Antibody substitutions at the surface of diphthamide biosynthesis protein 3

The surface that this antibody Fv covers on eukaryotic diphthamide biosynthesis protein 3 is mostly loops and strands, including an acidic stretch near the amino terminus and two cysteine-bearing loops. All structures here are computed, and each outcome comes from comparing predicted interfaces, not from measurement.

Target sequence: MAVFHDEVEIEDFQYDEDTETYFYPCPCGDNFSITKEDLENGEDVATCPSCSLIIKVIYDKVRGLLKGMGGVS

Starting antibody: VH: QVQLVQSGAEVKKPGASVKVSCKGSGYDFTQGPLHWVRQAPGQRLEWIGEIWPYNGKPRYNQKFKGRVTLTVDISASTAYMELSSLRSEDTAVYYCARIIAGPGGDDIWGQGTLVTVSS VL: DVVMTQSPLSLPVTPGEPASISCRSSQSLVAESGYTLLNWYLQKPGQSPQLLIYGASNRASGVPDRFSGSGSGTDFTLKISRVEAEDVGVYYCMQNFVGQPTFGQGTKVEIK

Computed backbone of the complex, before any changes:
Amino acid sequence: MAVFHDEVEIEDFQYDEDTETYFYPCPCGDNFSITKEDLENGEDVATCPSCSLIIKVIYDKVRGLLKGMGGVS
Amino acid sequence: QVQLVQSGAEVKKPGASVKVSCKGSGYDFTQGPLHWVRQAPGQRLEWIGEIWPYNGKPRYNQKFKGRVTLTVDISASTAYMELSSLRSEDTAVYYCARIIAGPGGDDIWGQGTLVTVSS
Amino acid sequence: DVVMTQSPLSLPVTPGEPASISCRSSQSLVAESGYTLLNWYLQKPGQSPQLLIYGASNRASGVPDRFSGSGSGTDFTLKISRVEAEDVGVYYCMQNFVGQPTFGQGTKVEIK
């Protein structure tokens, strides 16, 4: 059973253009991460690689899903 | 070498505001959030809020939302906590801290700032 | 908010003897991965809190091995195998697993 540490708006993440990855500070001292590709695929969970803690990522899932669905081309 | 140095003790009357500063040195000030925690005499530690200097966005304990404002000045490596509409129960030592509870590092706490609210 | 409850709140000890402090949370702190953001702090007289234990059982840098943490779920214990004079102060548990950080009431350890 998954328990989220917090829920965080995607706008509050730090975006790294080189890796196309969003980062947010983890209480353990590492970062939660989620890729742009993951968001575009409808993922909304960012995971810390060091402690496996998770946060819920708040963003416009309908636009993200519709972007994938609406771009069914 | 890593340290957080806070401004000095304050004495205030009820209804006033106080602004406590917290200067960081010896580390990347934007790396992670800076927390504010207080301790009233004989009471437990109480989290006030946090701010991540990278984006300047605060998060507050709902108990204090509306009375507390957290800000940062990145160029000065300094965070500020302003608490308004002071009451006698706000008398406490206020700490800034870099709380890291895992393999990524150790905690850093400021020395604390005593704020006394008395009529 | 997760409520953290410590016992005892006052713990007089004889130097050289063991001490044990209990911390109980109002909800489970164990992630599915097994990790728990449950910390123990010591606040020595006149000082800021210092981290002793993170992740329920891991000693922070420079913390002597006489300190150990254990527990999972809602029940956690800090043990000092052999209390020394420098160990006096107030011990706090703190969770930062769910929601905002919350602290226990503190356990004052003093030499009798």
């Amino acid at each position: 059973m998954a328990v989220f540490h917090d829920e965080v708006e995607i706008e509050d993440f730090q975006y790294d253009e080189d890796t196309e990855t969003y980062f947010y500070p983890c209480p353990c001292g590492d970062n939660f991460s989620i890729t742009k590709e993951d968001l575009e695929n409808g993922e909304d969970v960012a995971t810390c690689p060091s402690c496996s803690l998770i946060i819920k990522v708040i963003y416009d899932k309908v636009r993200g899903l519709l972007k994938g669905m609406g771009g069914v081309s | 070498q890593v340290q957080l140095v806070q401004s000095g003790a304050e004495v205030k009357k009820p209804g006033a505001s106080v602004k406590v500063s917290c200067k960081g040195s010896g580390y990347d000030f934007t790396q992670g959030p800076l927390h504010w925690v207080r301790q009233a005499p004989g009471q437990r530690l109480e989290w006030i809020g946090e701010i991540w200097p990278y984006n300047g966005k605060p998060r507050y304990n709902q108990k204090f939302k509306g009375r507390v404002t957290l800000t940062v000045d990145i160029s000065a490596s300094t965070a500020y906590m302003e608490l308004s509409s002071l009451r006698s129960e706000d008398t406490a030592v206020y700490y800034c801290a870099r709380i890291i509870a895992g393999p990524g590092g150790d905690d850093i706490w400021g020395q604390g700032t005593l704020v006394t609210v008395s009529s | 908010d997760v409520v953290m409850t410590q016992s005892p709140l006052s713990l007089p000890v004889t130097p050289g003897e063991p001490a044990s402090i209990s911390c109980r949370s109002s909800q489970s702190l164990v992630a599915e991965s097994g990790y728990t953001l449950l910390n123990w702090y010591l606040q020595k007289p006149g000082q800021s809190p210092q981290l002793l234990i993170y992740g329920a059982s891991n000693r922070a840098s420079g913390v002597p091995d006489r300190f150990s943490g254990s527990g999972s779920g809602t029940d956690f214990t800090l043990k000092i195998s052999r209390v020394e004079a420098e160990d006096v102060g107030v011990y706090y548990c703190m969770q930062n697993f769910v929601g905002q950080p919350t602290f226990g009431q503190g356990t004052k350890v003093e030499i009798k």

Residues are numbered sequentially along each chain, not by an antibody scheme. Each mutant is built on and compared with the baseline, the best design so far.

What does heavy-chain I100S+P103Y do? In CDR-H3, Ile100 grazes target Pro27, Cys28 and Gly29, while Pro103 grazes target Cys28 and Ser50.

Result: The mutant comes out behind in the prediction. It has no reliable pose, so contacts cannot show which substitution is responsible.

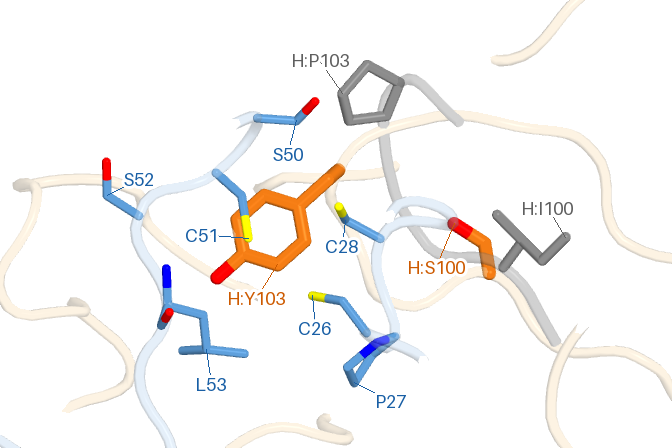
Heavy-chain I100S+P103Y laid onto the baseline pose, with old side chains gray, new ones orange and target residues, including Pro27, Cys28 and Ser50, blue. In every panel, a dashed line is a polar contact in that particular model; some don't hold up in repeat predictions, and the text doesn't count them.

How does light-chain L37I fare? Leu37, in CDR-L1, rests against target Pro27 and Leu53.

Result: The prediction puts it behind, with no dependable placement on the target. Isoleucine branches closer to the backbone than leucine, which may fit poorly in these surroundings.

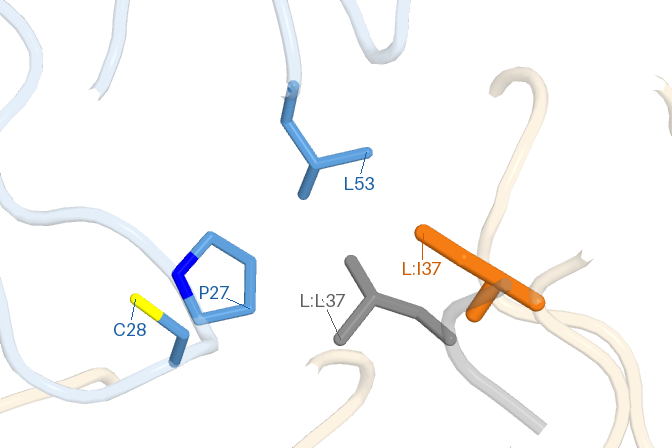
Light-chain L37I beside target Pro27, Cys28 and Leu53.

What about heavy-chain G104L + light-chain F97H? Gly104 has no consistent target contact. Phe97, in CDR-L3, lies against target Val3 and Leu53, and its backbone hydrogen-bonds to target His5.

Result: This pair comes out behind, and its pose is uncertain. Leucine may restrict CDR-H3, or histidine may suit the nonpolar patch poorly; the effects cannot be separated.

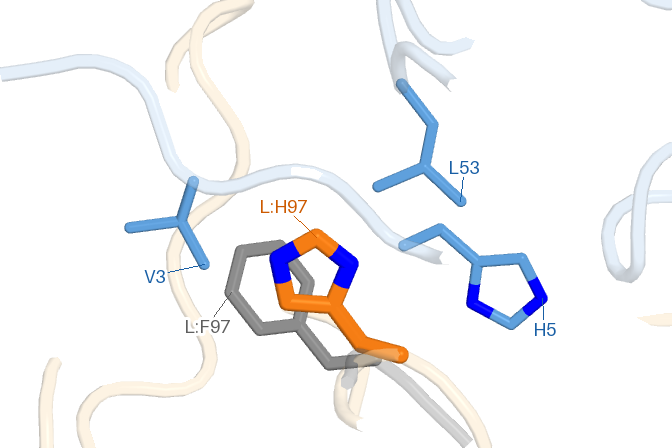
Light-chain F97H laid onto the baseline pose near target Val3, His5 and Leu53.

What follows from heavy-chain N55H+G105R? Asn55, in CDR-H2, hydrogen-bonds to the backbone of target Asp12, while Gly105 makes no regular contact.

Result: The mutant falls behind in the prediction and cannot be placed confidently. Histidine might miss the hydrogen bond, though the bulky arginine could also matter.

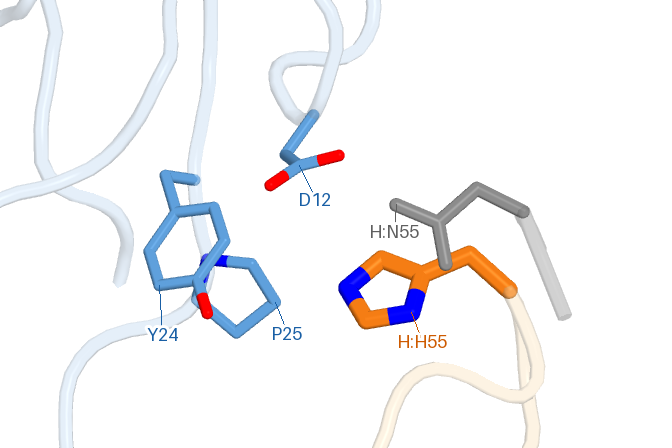
Heavy-chain N55H with target Asp12, Tyr24 and Pro25.

How does heavy-chain A101F + light-chain L37Y compare? Ala101 shares a backbone hydrogen bond with target Pro27, and Leu37 contacts that proline and target Leu53.

Result: It comes out behind, without a trustworthy pose. Two added aromatic rings may crowd the same target loop.

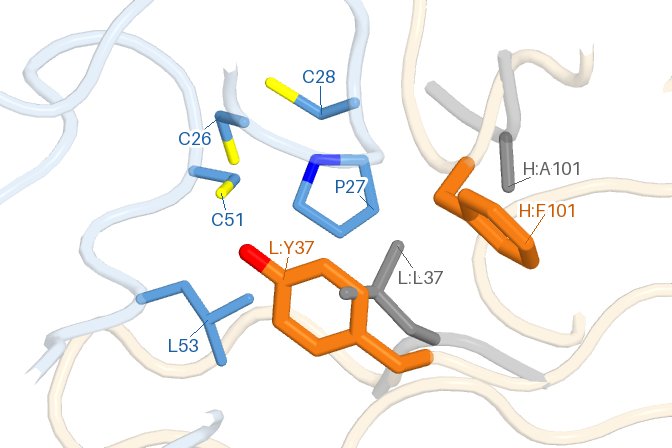
Heavy-chain A101F + light-chain L37Y laid onto the baseline pose around target Pro27, Cys28 and Leu53.

What happens with heavy-chain N55L + light-chain S33A? Asn55 bonds to the backbone of target Asp12, and Ser33, in CDR-L1, brushes target Cys51 and Ser52.

Result: The prediction places this mutant behind and leaves its pose unresolved. Both new side chains lack hydrogen-bonding groups, a plausible cost beside polar target atoms.

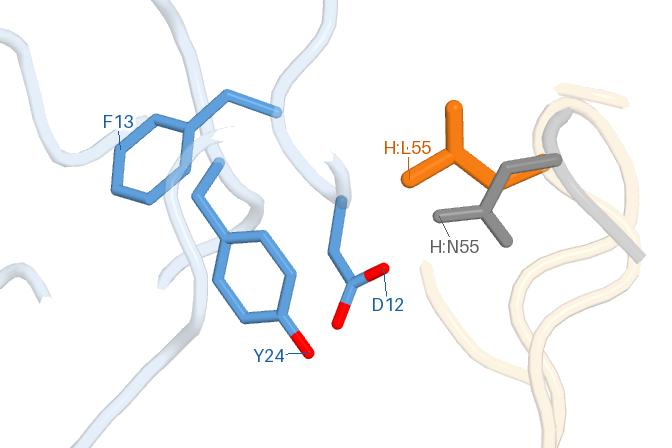
Heavy-chain N55L laid onto the baseline pose near target Asp12, Phe13 and Tyr24.

Where does heavy-chain Y54D+G102Y land? Tyr54 leans on target Gln14, and Gly102 lightly touches target Pro27 and Cys28.

Result: It lands behind, with no clear pose. Aspartate adds negative charge near an acidic target, and tyrosine removes glycine's flexibility; either could hurt.

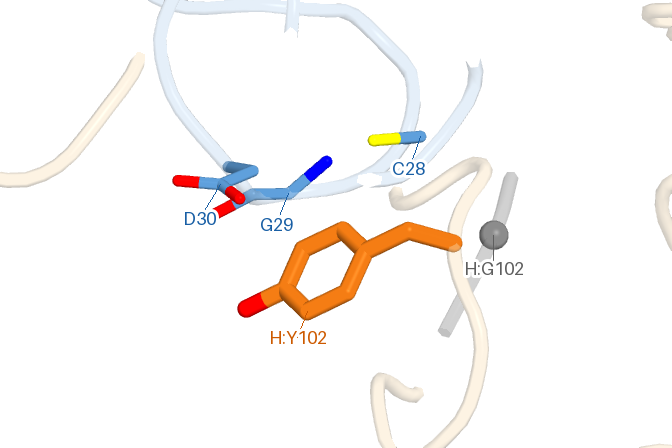
Heavy-chain G102Y laid onto the baseline pose by target Cys28, Gly29 and Asp30.

What does heavy-chain G32F do? Gly32, in CDR-H1, only just reaches target Pro25.

Result: This mutant comes out ahead in the prediction and becomes the baseline. Phe32 settles against target Gly29. Glycine leaves its backbone accessible, so the ring probably finds a flat surface to cover.

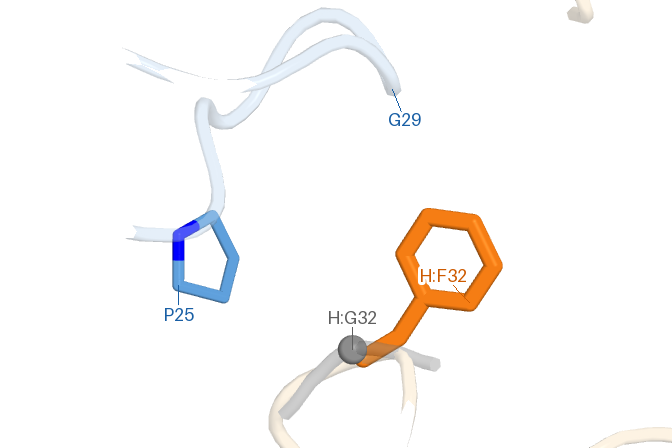
Heavy-chain G32F with target Pro25 and Gly29.

How does heavy-chain R59Y+I99L fare? Arg59, in CDR-H2, forms a salt bridge with target Asp6, and Ile99 skims target Pro27.

Result: The pair comes out far behind, with no reliable pose. Tyrosine cannot supply the positive charge for that bridge, a likely cause, although I99L may contribute.

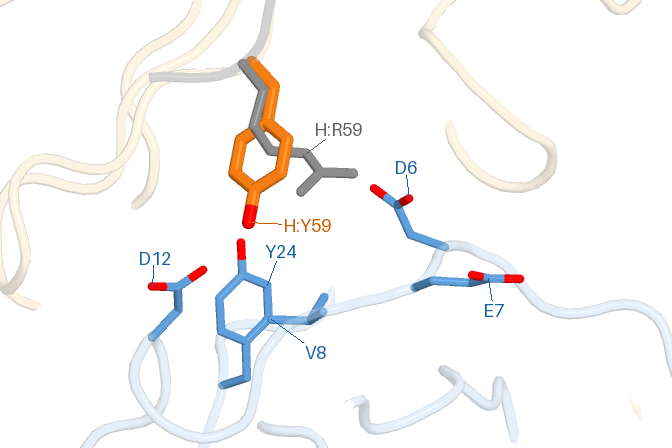
Heavy-chain R59Y laid onto the baseline pose near target Asp6, Glu7 and Asp12.

What about heavy-chain I100A? In the current baseline, Ile100 sits against target Cys28.

Result: The prediction is about level, so the baseline stays. Ala100 only brushes target Pro27, Cys28 and Gly29, and heavy-chain Ala101 loses its backbone bond to target Pro27. The larger side chain appears dispensable.

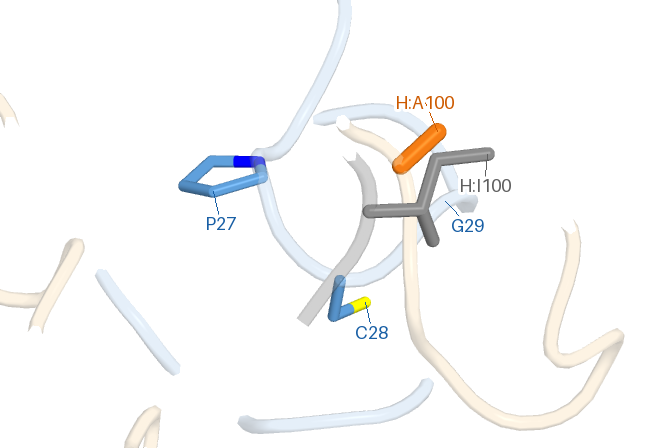
Heavy-chain I100A beside target Pro27, Cys28 and Gly29.

What happens with heavy-chain P33L+I100A? Pro33, in CDR-H1, rests on target Pro25, and Ile100 on target Cys28.

Result: The mutant comes out ahead, and both substitutions are carried forward. Leu33 still covers target Pro25, while CDR-H3 changes its contacts. Heavy-chain Ala100 and Gly104 form backbone hydrogen bonds with target Gly29 and Cys28, respectively, and heavy-chain Pro103 meets target Ser50. Heavy-chain Ala101 loses its bond to target Pro27, and heavy-chain Glu50 comes near the like-charged target Asp6.

Since I100A alone is level, the gain seems to require P33L, by itself or together with alanine. The pair may let CDR-H3 lie closer along the target backbone.

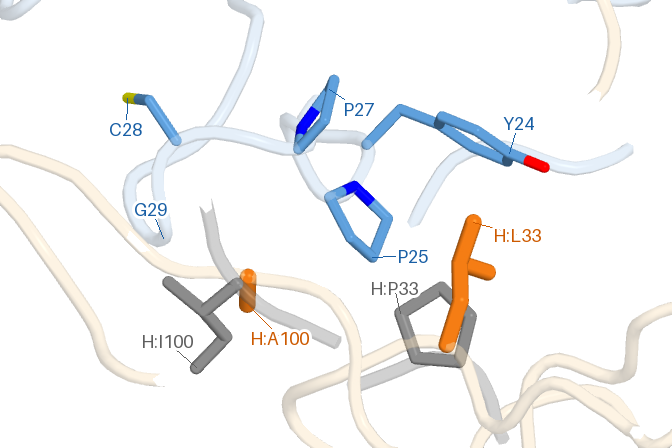
Heavy-chain P33L+I100A with target Pro25, Pro27, Cys28 and Gly29.

How does heavy-chain G104D compare? Gly104 now shares a backbone hydrogen bond with target Cys28.

Result: It falls behind in the prediction. Asp104 makes no lasting contact, and heavy-chain Pro103 loses its packing against target Cys28 and Ser50. The loop probably depends on a shape that glycine allows, and the acidic target may also repel aspartate.

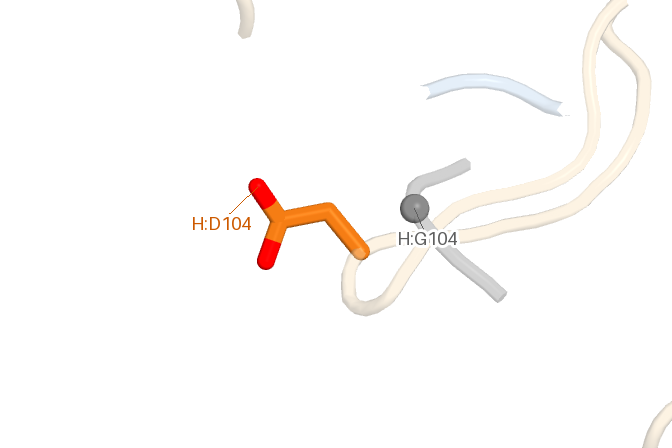
Heavy-chain G104D, with the old binder laid onto the new pose and no target residue close enough to draw.

What follows from light-chain S33F+V98I? Ser33 now hydrogen-bonds to the backbone of target Cys51, while Val98, in CDR-L3, grazes target Val3, Phe4 and His5.

Result: The mutant finishes roughly even with the baseline and is not kept. Phe33 contacts target Ser52, and Ile98 contacts target Val3. Added packing may simply offset the lost hydrogen bond.

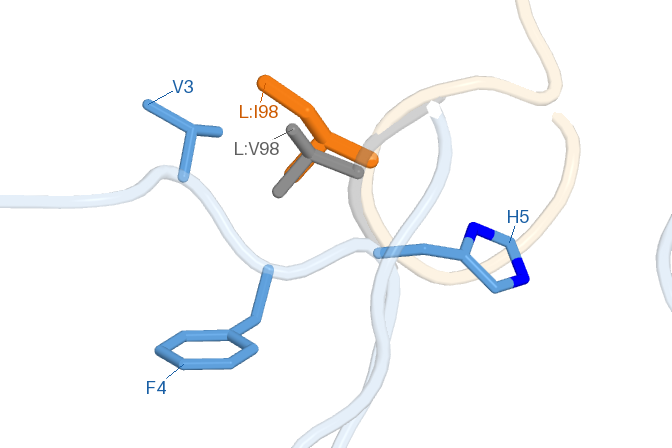
Light-chain V98I beside target Val3, Phe4 and His5.

Where does light-chain L37I+F97N land? Leu37 lies against target Pro27 and Leu53. Phe97 covers target Val3 and Leu53 and bonds through its backbone to target His5.

Result: The prediction puts it ahead, and both substitutions join the baseline. Ile37 keeps leucine's contacts and adds target Cys28. Asn97 gives up the ring's packing but retains the backbone bond.

L37I alone comes out behind on the starting design, so its effect may depend on Asn97 or on the altered heavy chain. The contacts do not settle which substitution earns the gain.

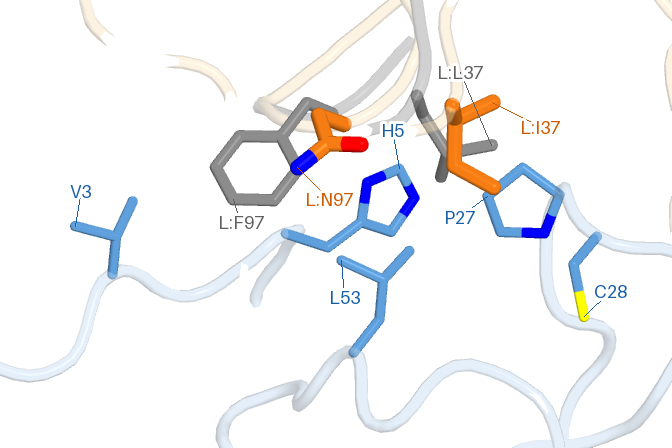
Light-chain L37I+F97N with target Val3, His5, Pro27, Cys28 and Leu53.

What does heavy-chain Y54R do? Tyr54, in CDR-H2, lies against target Gln14.

Result: The mutant comes out behind. Arg54 still contacts target Gln14, so the contacts do not explain the difference. A flat ring may cover the glutamine better than a charged side chain does.

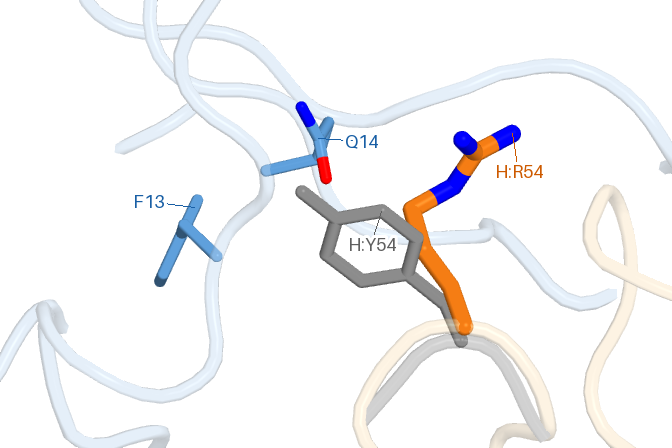
Heavy-chain Y54R near target Phe13 and Gln14.

The best design overall carries heavy-chain G32F+P33L+I100A and light-chain L37I+F97N. It comes out far ahead of the start in the prediction, with a confidently modelled interface.

Final antibody: VH: QVQLVQSGAEVKKPGASVKVSCKGSGYDFTQFLLHWVRQAPGQRLEWIGEIWPYNGKPRYNQKFKGRVTLTVDISASTAYMELSSLRSEDTAVYYCARIAAGPGGDDIWGQGTLVTVSS VL: DVVMTQSPLSLPVTPGEPASISCRSSQSLVAESGYTILNWYLQKPGQSPQLLIYGASNRASGVPDRFSGSGSGTDFTLKISRVEAEDVGVYYCMQNNVGQPTFGQGTKVEIK

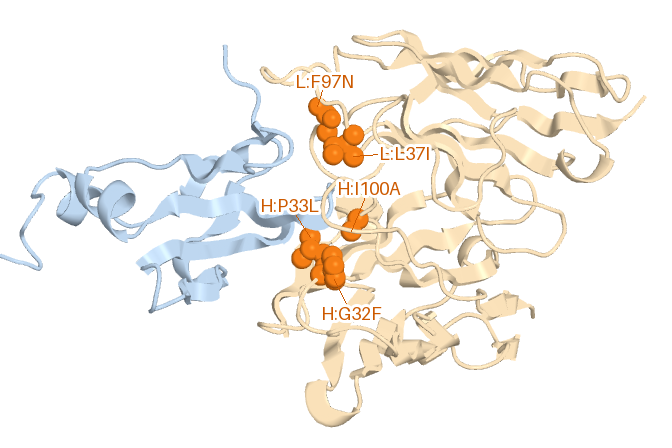
The whole final complex, with the target pale blue, the binder pale orange and side chains that differ from the start as orange spheres.

On this target, the predictions favor nonpolar cover for the stretch from Pro25 to Gly29, supplied by an aromatic ring at heavy-chain 32 and aliphatic side chains at heavy-chain 33 and light-chain 37. They also favor small residues in CDR-H3, where heavy-chain Ala100, Gly102 and Gly104 make backbone hydrogen bonds to target Gly29 and Cys28.

Around that center, the favored design keeps the aromatic heavy-chain Trp52 and Tyr54 against target Gln14. Heavy-chain Asn55 bonds to the backbone of target Asp12, while the positive heavy-chain Lys57 and Arg59 pair with target Asp12 and Asp6. Light-chain Ser33 and Tyr35 meet target Cys51. Light-chain 96, 97 and 99 hold target His5 through their backbones, and position 97 needs no ring in this setting.

The predictions argue against aspartate at heavy-chain 104 and arginine at heavy-chain 54. Less certainly, because the evidence comes from paired substitutions, they discourage adding bulk to CDR-H3, replacing heavy-chain Asn55 or removing the positive charge at heavy-chain 59.